# An antibody Fv against an archaeal OB domain

The target is an OB domain-containing protein from a Candidatus Woesearchaeota archaeon.

Target sequence: MPIEQPPKQQFKKRDPSKQVLVKNLDKDMKRISLVGTIVTKNDSILSFLLDDGTGTVNVIINDADLFGQLTEGQIVRVMGRIWGEEADIEIQGDIVQDFSKLDMTLFKQVFS

Starting Fv: VH: EVQLVESGGGLVQPGKSLKLSCEASGFNFSKSGMHWVRQAPGRGLESVAYINAEGSKIKYADAVKGRFTVSRDNAKNLLFLQMNILKSEDTAMYYCARGKERFQYWGQGTMVTVSS VL: DIQMTQSPSSLPASLGDRVTINCQASQDTDGAVNWYQQKPGKAPKLLIYYTSNLADGVPSRFSGSGSGRDSSFTISSLESEDIGSYYCQQADDYPYTFGPGTKLEIK

This is the structural model for those sequences.
């Protein structure tokens, strides 16, 4: 804590999002990218389950307008930060992109 | 009901050692990361140490590196803080807290006083 | 280490007031800011995590917001049980540092 001076404004260099599969999520990762299908939405906490065929993970979206535009069955790319521990790992999602034209079977073959 | 109960605090002289314990119940301790956090009288909160669920990742604040050791016994639901080479600036209430990035549950604390 | 500052350090307010406490980090925290309430003689209690998420069991009159280095915590209508100290905490990089605290008093 600087005694005599305010800290200079600095911009932290952010880690790029890493494209991953749910089965390979590691709580030591920071920013990730996932592609999967929205299975279940919970409107009361602005969350949904994302299923990429290798597992499921909770995603929280703190933008009610964005969250309201999402539908179950939609294929999305979610970019965000891993948060939590062990059985309670969740993604704090800040970017959600519609990937409804994506062939998930082909995507898994290329990405694996 | 989640409970965290710290013990082992007391009055010690500088340079001496003290071991704190935290007994956990009401949650799956072996699947939870744990923190030690301290608060000097009339002062703010300060992170001290972190240990992940399996004990394979440990972090310390700079002020305690080399002097303090965090450990856990998952079979007994116990978290420990071995404090060596105690200094007057280590005087504080010591809390154990459950979590990784957020400290959801806290114990009531155990007071450590380091005084010559 | 990421340094955290808070303002104001002491905040007298009346019941029913809207109360705002500000917190600034020495660098961008990627939204990893939590807020705690501490009542005299008690351990801290988590209220808000990751900028704006309401912790389980916390009343909806509490809220948080922020971007970049700046975060704020708001009580929409102050109640008598809200007396205590409030701390922000960054959880971006260890050690997870706390702000110096804001003492909220009913006047």
């Amino acid at each position: 804590m600087p005694i005599e001076q305010p800290p200079k404004q600095q911009f932290k260099k952010r880690d790029p999002s890493k494209q991953v599969l749910v089965k390979n999520l590691d709580k030591d990762m920071k920013r990730i990218s996932l592609v999967g299908t929205i299975v279940t939405k919970n409107d009361s906490i602005l969350s949904f389950l994302l299923d990429d065929g290798t597992g499921t993970v909770n995603v929280i979206i703190n933008d009610a307008d964005l969250f309201g535009q999402l539908t179950e069955g939609q294929i999305v790319r979610v970019m965000g930060r891993i948060w939590g521990e062990e059985a309670d790992i969740e993604i704090q999602g800040d970017i959600v992109q519609d990937f409804s034209k994506l062939d998930m079977t082909l995507f898994k073959q290329v990405f694996s | 009901e989640v409970q965290l109960v710290e013990s082992g605090g007391g009055l010690v002289q500088p340079g001496k050692s003290l071991k704190l314990s935290c007994e956990a119940s009401g949650f799956n301790f072996s699947k939870s990361g744990m923190h030690w956090v301290r608060q000097a009288p009339g002062r703010g909160l300060e992170s001290v140490a972190y240990i992940n669920a399996e004990g394979s990742k440990i972090k310390y604040a700079d002020a305690v590196k080399g002097r303090f050791t965090v450990s856990r016994d998952n079979a007994k639901n116990l978290l420990f803080l071995q404090m060596n080479i105690l200094k007057s600036e280590d005087t504080a209430m010591y809390y154990c807290a459950r979590g990784k990035e957020r400290f959801q549950y806290w114990g009531q604390g155990t007071m450590v006083t380091v005084s010559s | 280490d990421i340094q955290m500052t808070q303002s104001p350090s002491s905040l007298p307010a009346s019941l029913g007031d809207r109360v705002t406490i500000n917190c600034q980090a020495s660098q961008d925290t990627d939204g990893a800011v939590n807020w705690y309430q501490q009542k005299p003689g008690k351990a801290p209690k988590l209220l808000i995590y990751y900028t704006s998420n309401l912790a389980d069991g916390v009343p909806s009159r509490f809220s948080g917001s922020g971007s970049g280095r700046d975060s704020s915590f708001t009580i929409s209508s102050l109640e008598s049980e809200d007396i205590g100290s409030y701390y922000c905490q960054q959880a971006d990089d260890y050690p997870y540092t706390f702000g110096p605290g804001t003492k909220l008093e009913i006047k």

Structures here are computed rather than measured, and every verdict on binding is a prediction from a modeled interface score. Binder residues carry H: (heavy) or L: (light), numbered sequentially along each chain; target residues have no prefix.

The starting heavy chain meets target loops around K27, D28 and E85. On the light chain, L:D30 and L:D92 face a basic cluster of R14, K30, R31 and R81. Between these regions, H:E101, L:Y50 and L:A91 rest against W83. Each variant is compared with the parent sequence, the best design so far.

## 1. Positions H:32 and H:52

Swapping S to R at position H:32 and N to D at position H:52 gives a variant that ranks better. The serine only grazed E85 and the asparagine had no steady partner. Now H:R32 forms a salt bridge with D88, and H:D52 with K27, although H:R102 loses its bridge to E90. Charge pairing plausibly explains the gain, without showing which swap matters more. Both enter the parent sequence.

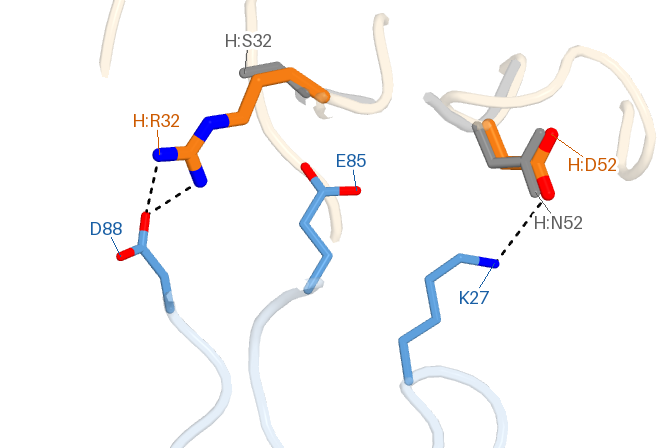
S to R at H:32 and N to D at H:52 near K27, E85 and D88, with old side chains gray, new ones orange and target residues blue. These views use one predicted model apiece and draw its polar contacts as dashes; only those that persist from model to model count as bonds in the text.

## 2. Position L:28

With D to E at position L:28, the variant scores level with the parent sequence, which stands. The longer acid in CDR-L1 gives up the salt bridge to R14 and finds no steady replacement, suggesting that this bridge contributes little.

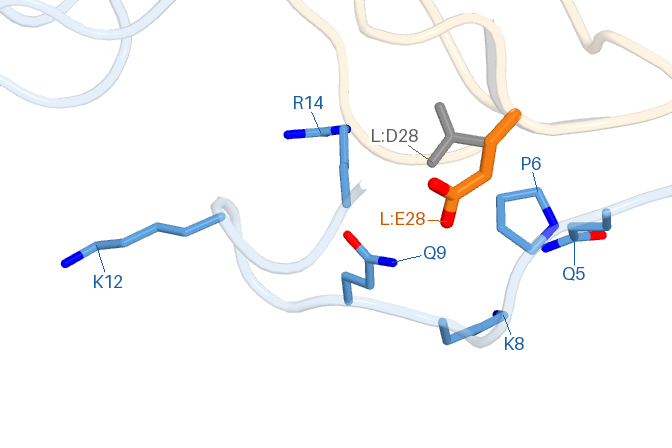
D to E at L:28, with target residues including K12 and R14.

## 3. Positions H:99 and L:92

The combination of G to N at position H:99 and D to W at position L:92 is inferior by the score and is dropped. H:99 loses a marginal touch on E85. In CDR-L3, tryptophan packs against R81 but lacks the aspartate's salt bridge to it and backbone hydrogen bonds to K30 and R81. Bulk may be a poor substitute for charge here.

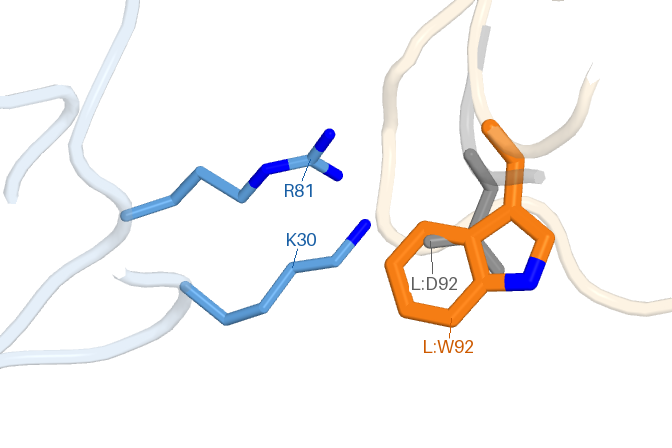
D to W at L:92 beside K30 and R81.

## 4. Positions H:31 and L:92

Changing K to S at position H:31 and D to G at position L:92 ranks far worse, and neither swap is kept. Serine packs against E86, which lysine only brushed. Glycine hardly reaches R81, and the bonds to K30 and R81 disappear. That loss is the likelier cause, though the swaps are not separated.

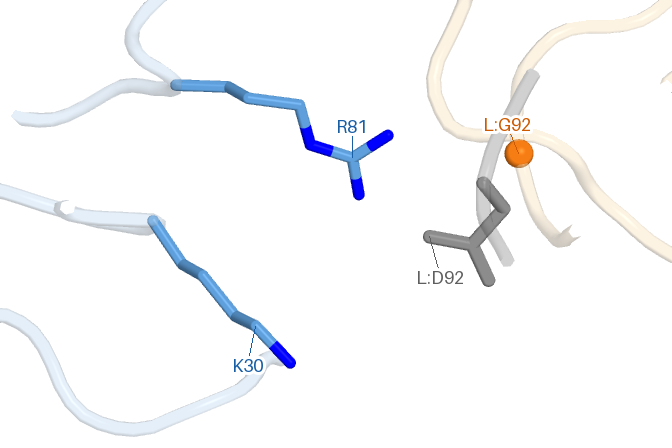
D to G at L:92 beside K30 and R81.

## 5. Position L:50

Y to H at position L:50 leaves the ranking about the same, and tyrosine stays. The smaller ring in CDR-L2 still lies against W83 and Q92 and adds a hydrogen bond to Q92, with no evident net benefit.

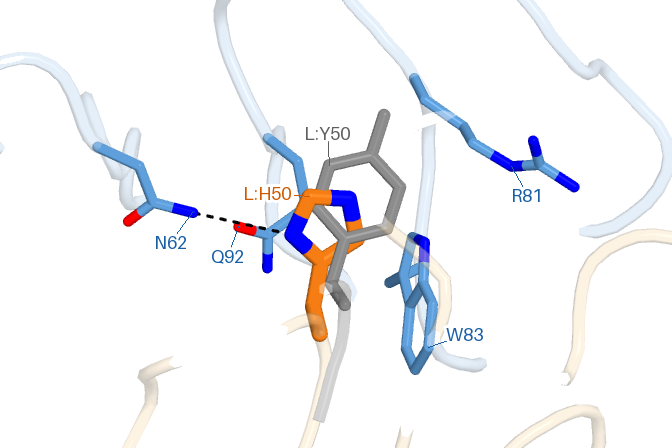
Y to H at L:50 among N62, R81, W83 and Q92.

## 6. Positions H:31 and H:33

A variant with K to H at position H:31 and G to L at position H:33 scores below the parent sequence and is set aside. Histidine, like lysine, barely meets the acidic loop. Leucine loses glycine's backbone hydrogen bond to E85, while H:D52 and H:K100 both release K27. A side chain at H:33 may disturb this close fit.

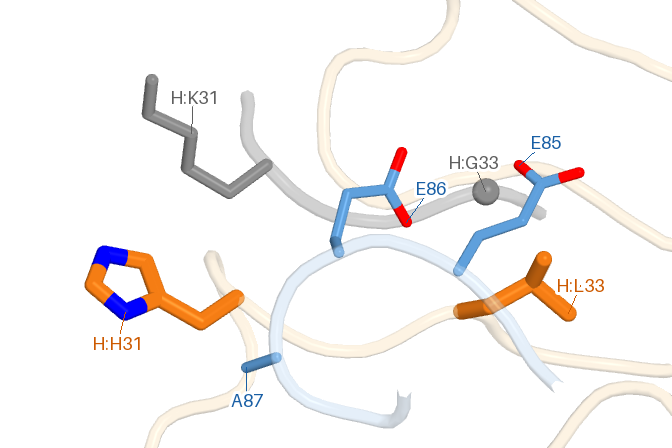
K to H at H:31 and G to L at H:33 near E85, E86 and A87.

## 7. Position H:52

The ranking is essentially unmoved by D to E at position H:52, so aspartate remains. Glutamate preserves the K27 salt bridge while approaching the like-charged D28. Either acid seems adequate at this CDR-H2 position.

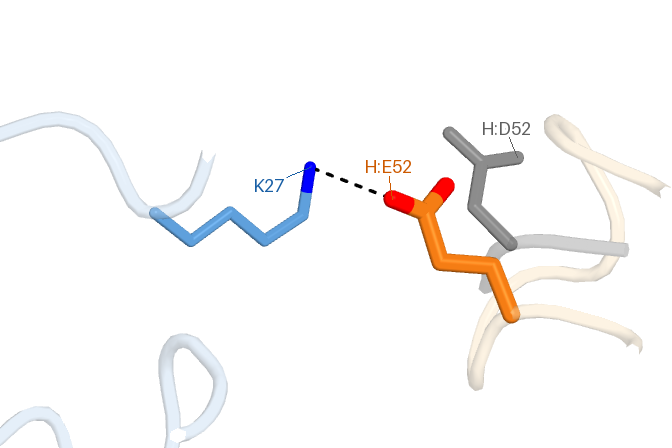
D to E at H:52 beside K27.

## 8. Positions L:30 and L:52

D to R at position L:30, together with S to I at position L:52, scores far below the parent sequence and is discarded. Salt bridges to R14, R31 and R81 give way to a positive charge near R81. Isoleucine trades a hydrogen bond to N62 for packing against L46, N62, D63 and A64, and the pose shifts. Charge repulsion probably contributes, though isoleucine may too.

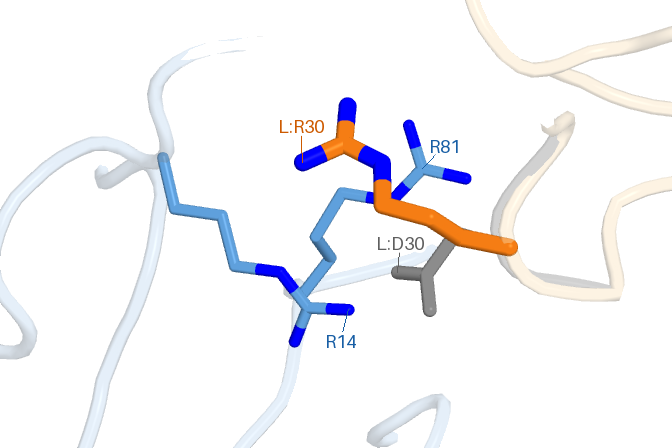
D to R at L:30 near R14 and R81, with the old binder laid onto the new pose.

## 9. Position L:50

After Y to F at position L:50, the variant ties approximately with the parent sequence and is not adopted. Phenylalanine keeps the packing against W83 and Q92 and also meets R81. Since histidine serves too, the ring appears more relevant than the hydroxyl.

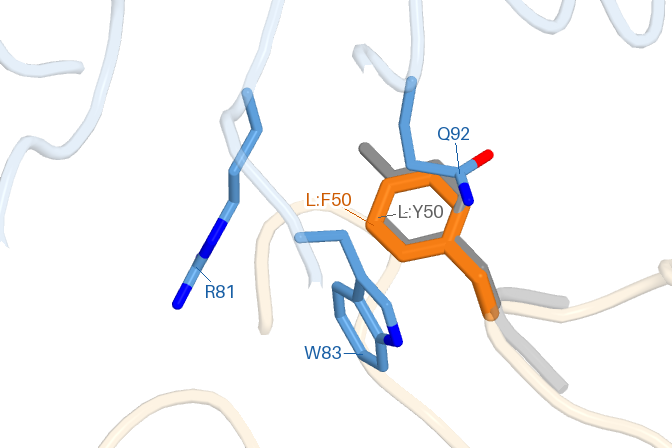
Y to F at L:50 against R81, W83 and Q92.

## 10. Position H:102

R to S at position H:102 is superior by the score and joins the parent sequence. The CDR-H3 arginine only skimmed W83 and E90, and serine only skims W83. The new contacts arise elsewhere: L:N34 packs against W83, L:N53 against I60, and L:Y49 hydrogen-bonds to E90. Removing a bulky, underused side chain may let the light chain settle, despite one lost backbone bond from L:D92 to R81.

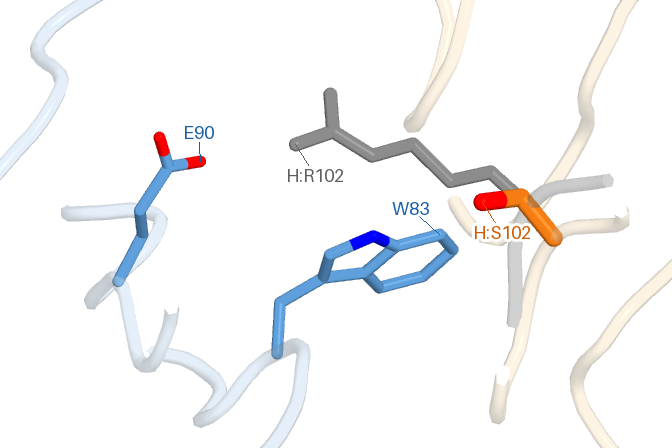
R to S at H:102 near W83 and E90.

## 11. Positions L:30 and L:92

Pairing D to E at position L:30 with D to N at position L:92 ranks worse, so both aspartates stay. Glutamate holds R31 but loses R81. Asparagine keeps the backbone bond to K30, but offers just a hydrogen bond to R81 in place of salt bridges to R14 and R81. Leaving R81 without either acidic partner is a plausible cost.

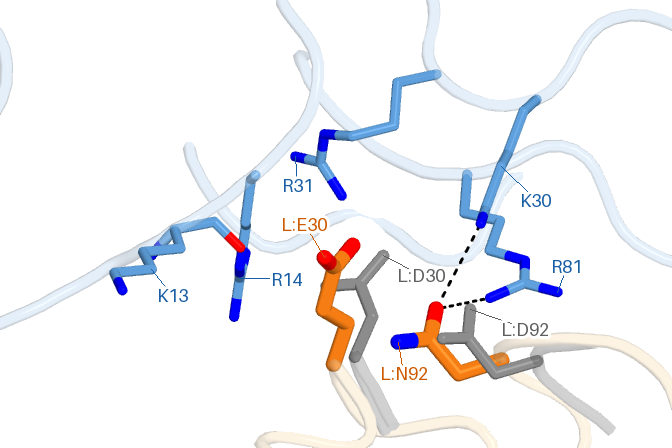
D to E at L:30 and D to N at L:92 near R14, K30, R31 and R81.

## 12. Position H:101

The single swap E to V at position H:101 scores below the parent sequence and is not retained. Valine still packs against W83, but its hydrocarbon side chain cannot reproduce glutamate's hydrogen bond to the G84 backbone. Several other contacts also lapse. Packing alone appears insufficient here.

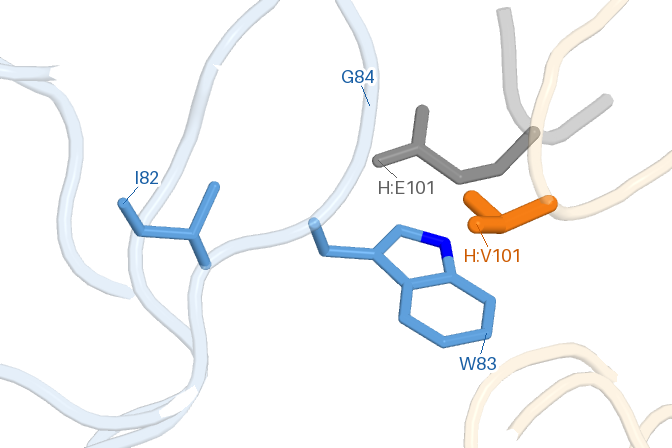
E to V at H:101 beside I82, W83 and G84.

## 13. Positions H:100 and L:92

With K to D at position H:100 and D to K at position L:92, the variant ranks far worse and is abandoned. H:K100 bonded to the backbones of K27 and G84, and L:D92 bridged R14 and R81. The variant has no reliable modeled pose, so its contacts cannot be read. Repulsion is conceivable at both sites, with acid placed near E85 and lysine near arginines.

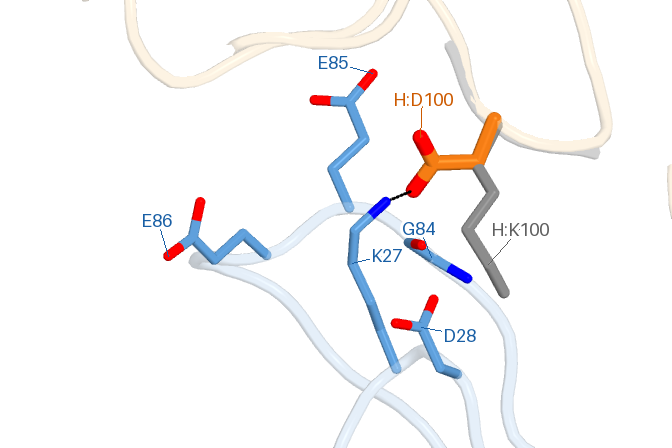
K to D at H:100 near K27, D28, G84 and E85.

## 14. Positions H:101 and L:29

E to Q at position H:101 plus T to V at position L:29 scores on a par with the parent sequence, which is unchanged. Glutamine preserves the W83 packing and G84 bond and adds a bond to the I82 backbone. L:29 barely engages the target either way. H:101 seems to need hydrogen bonding more than charge.

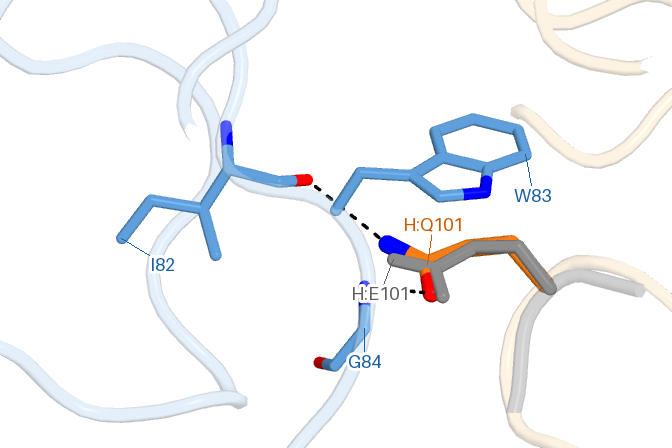
E to Q at H:101 beside I82, W83 and G84.

## 15. Positions L:29 and L:92

The swaps T to E at position L:29 and D to W at position L:92 prove inferior by the score and are left behind. Glutamate finds no stable partner where threonine grazed R14 and R81. Tryptophan packs against K30 and R81 but forfeits the aspartate's salt bridges, and L:D30 also loses R81. Again, missing charge pairs may be responsible.

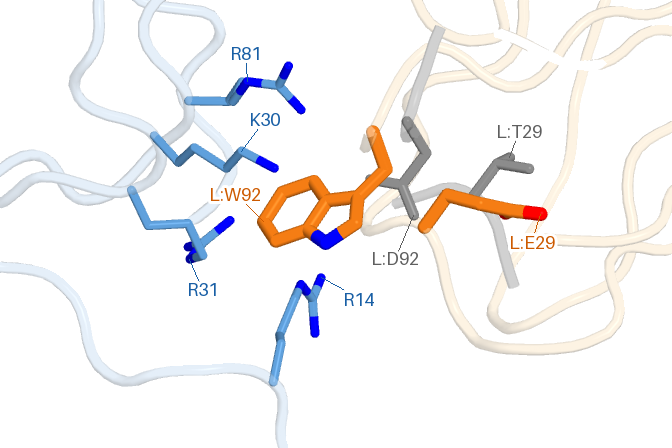
T to E at L:29 and D to W at L:92 near R14, K30, R31 and R81.

## 16. Positions L:34 and L:49

Introducing N to D at position L:34 and Y to I at position L:49 ranks worse, and neither carries forward. Aspartate largely loses asparagine's packing against W83. At framework position L:49, isoleucine still meets W83 but lacks the hydrogen bond to E90. Either loss could account for the decline.

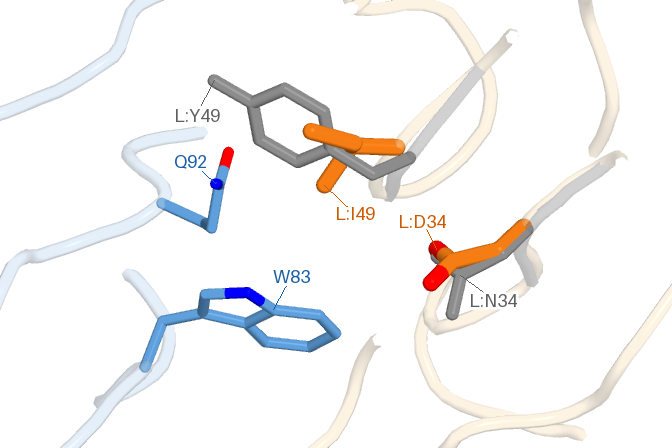
N to D at L:34 and Y to I at L:49 near W83 and Q92, with the old binder laid onto the new pose.

## 17. Positions H:100 and H:101

K to H at position H:100 with E to Q at position H:101 scores above the parent sequence, and both are kept. Histidine retains lysine's K27 packing and G84 backbone bond, but not its K27 backbone bond or E85 packing. Glutamine again adds the I82 bond, H:D52 gains packing against K27, and L:D92 regains its backbone bond to R81. Glutamine brought no gain in variant 14, which hints at histidine or the combination, but neither swap is tested alone.

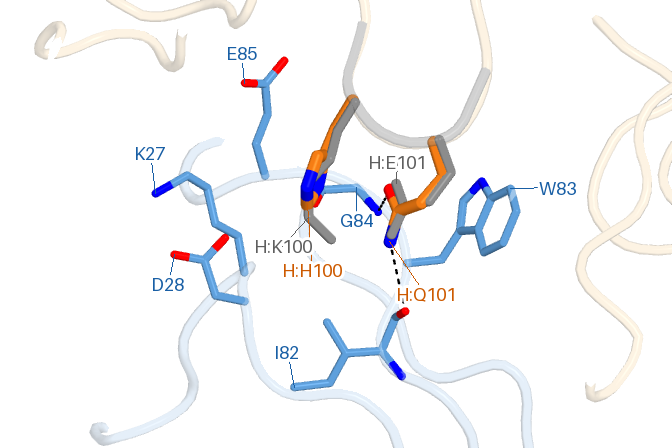
K to H at H:100 and E to Q at H:101 near K27, I82, W83 and G84.

## The final design and what the target wants

Variant 17 is the best overall, ranking far better than the start with a confidently predicted interface. It carries five swaps, all in the heavy chain: H:R32, H:D52, H:H100, H:Q101 and H:S102.

Final Fv: VH: EVQLVESGGGLVQPGKSLKLSCEASGFNFSKRGMHWVRQAPGRGLESVAYIDAEGSKIKYADAVKGRFTVSRDNAKNLLFLQMNILKSEDTAMYYCARGHQSFQYWGQGTMVTVSS VL: DIQMTQSPSSLPASLGDRVTINCQASQDTDGAVNWYQQKPGKAPKLLIYYTSNLADGVPSRFSGSGSGRDSSFTISSLESEDIGSYYCQQADDYPYTFGPGTKLEIK

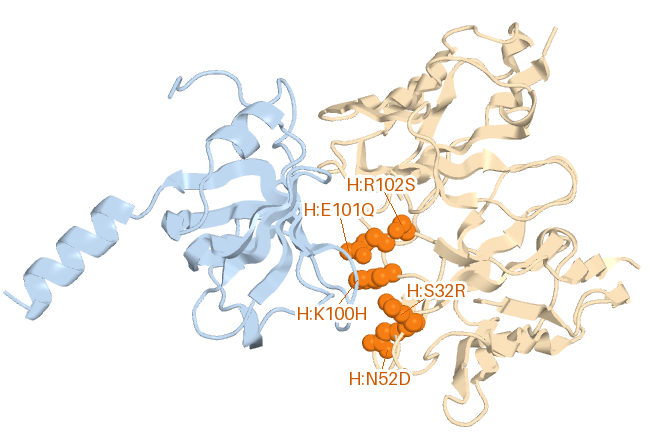
The final complex, target pale blue and binder pale orange, with side chains that differ from the start as orange spheres.

The predictions favor charges matched to each patch: arginine at H:32 for E85 and D88, an acid at H:52 for K27, and aspartates at L:30 and L:92 for R31 and R81. Every variant replacing either light-chain aspartate ranks worse, though always alongside a second swap.

Around W83, they favor an aromatic ring at L:50, retention of L:N34 and L:Y49, and a side chain at H:101 that both packs and hydrogen-bonds to the target backbone. Glutamine there does best alongside histidine at H:100. Small residues appear to suit H:33 and H:102.

The changes to avoid, by these predictions, are charge reversals facing the basic cluster, bulk at H:33, and trading salt bridges or backbone hydrogen bonds for packing alone.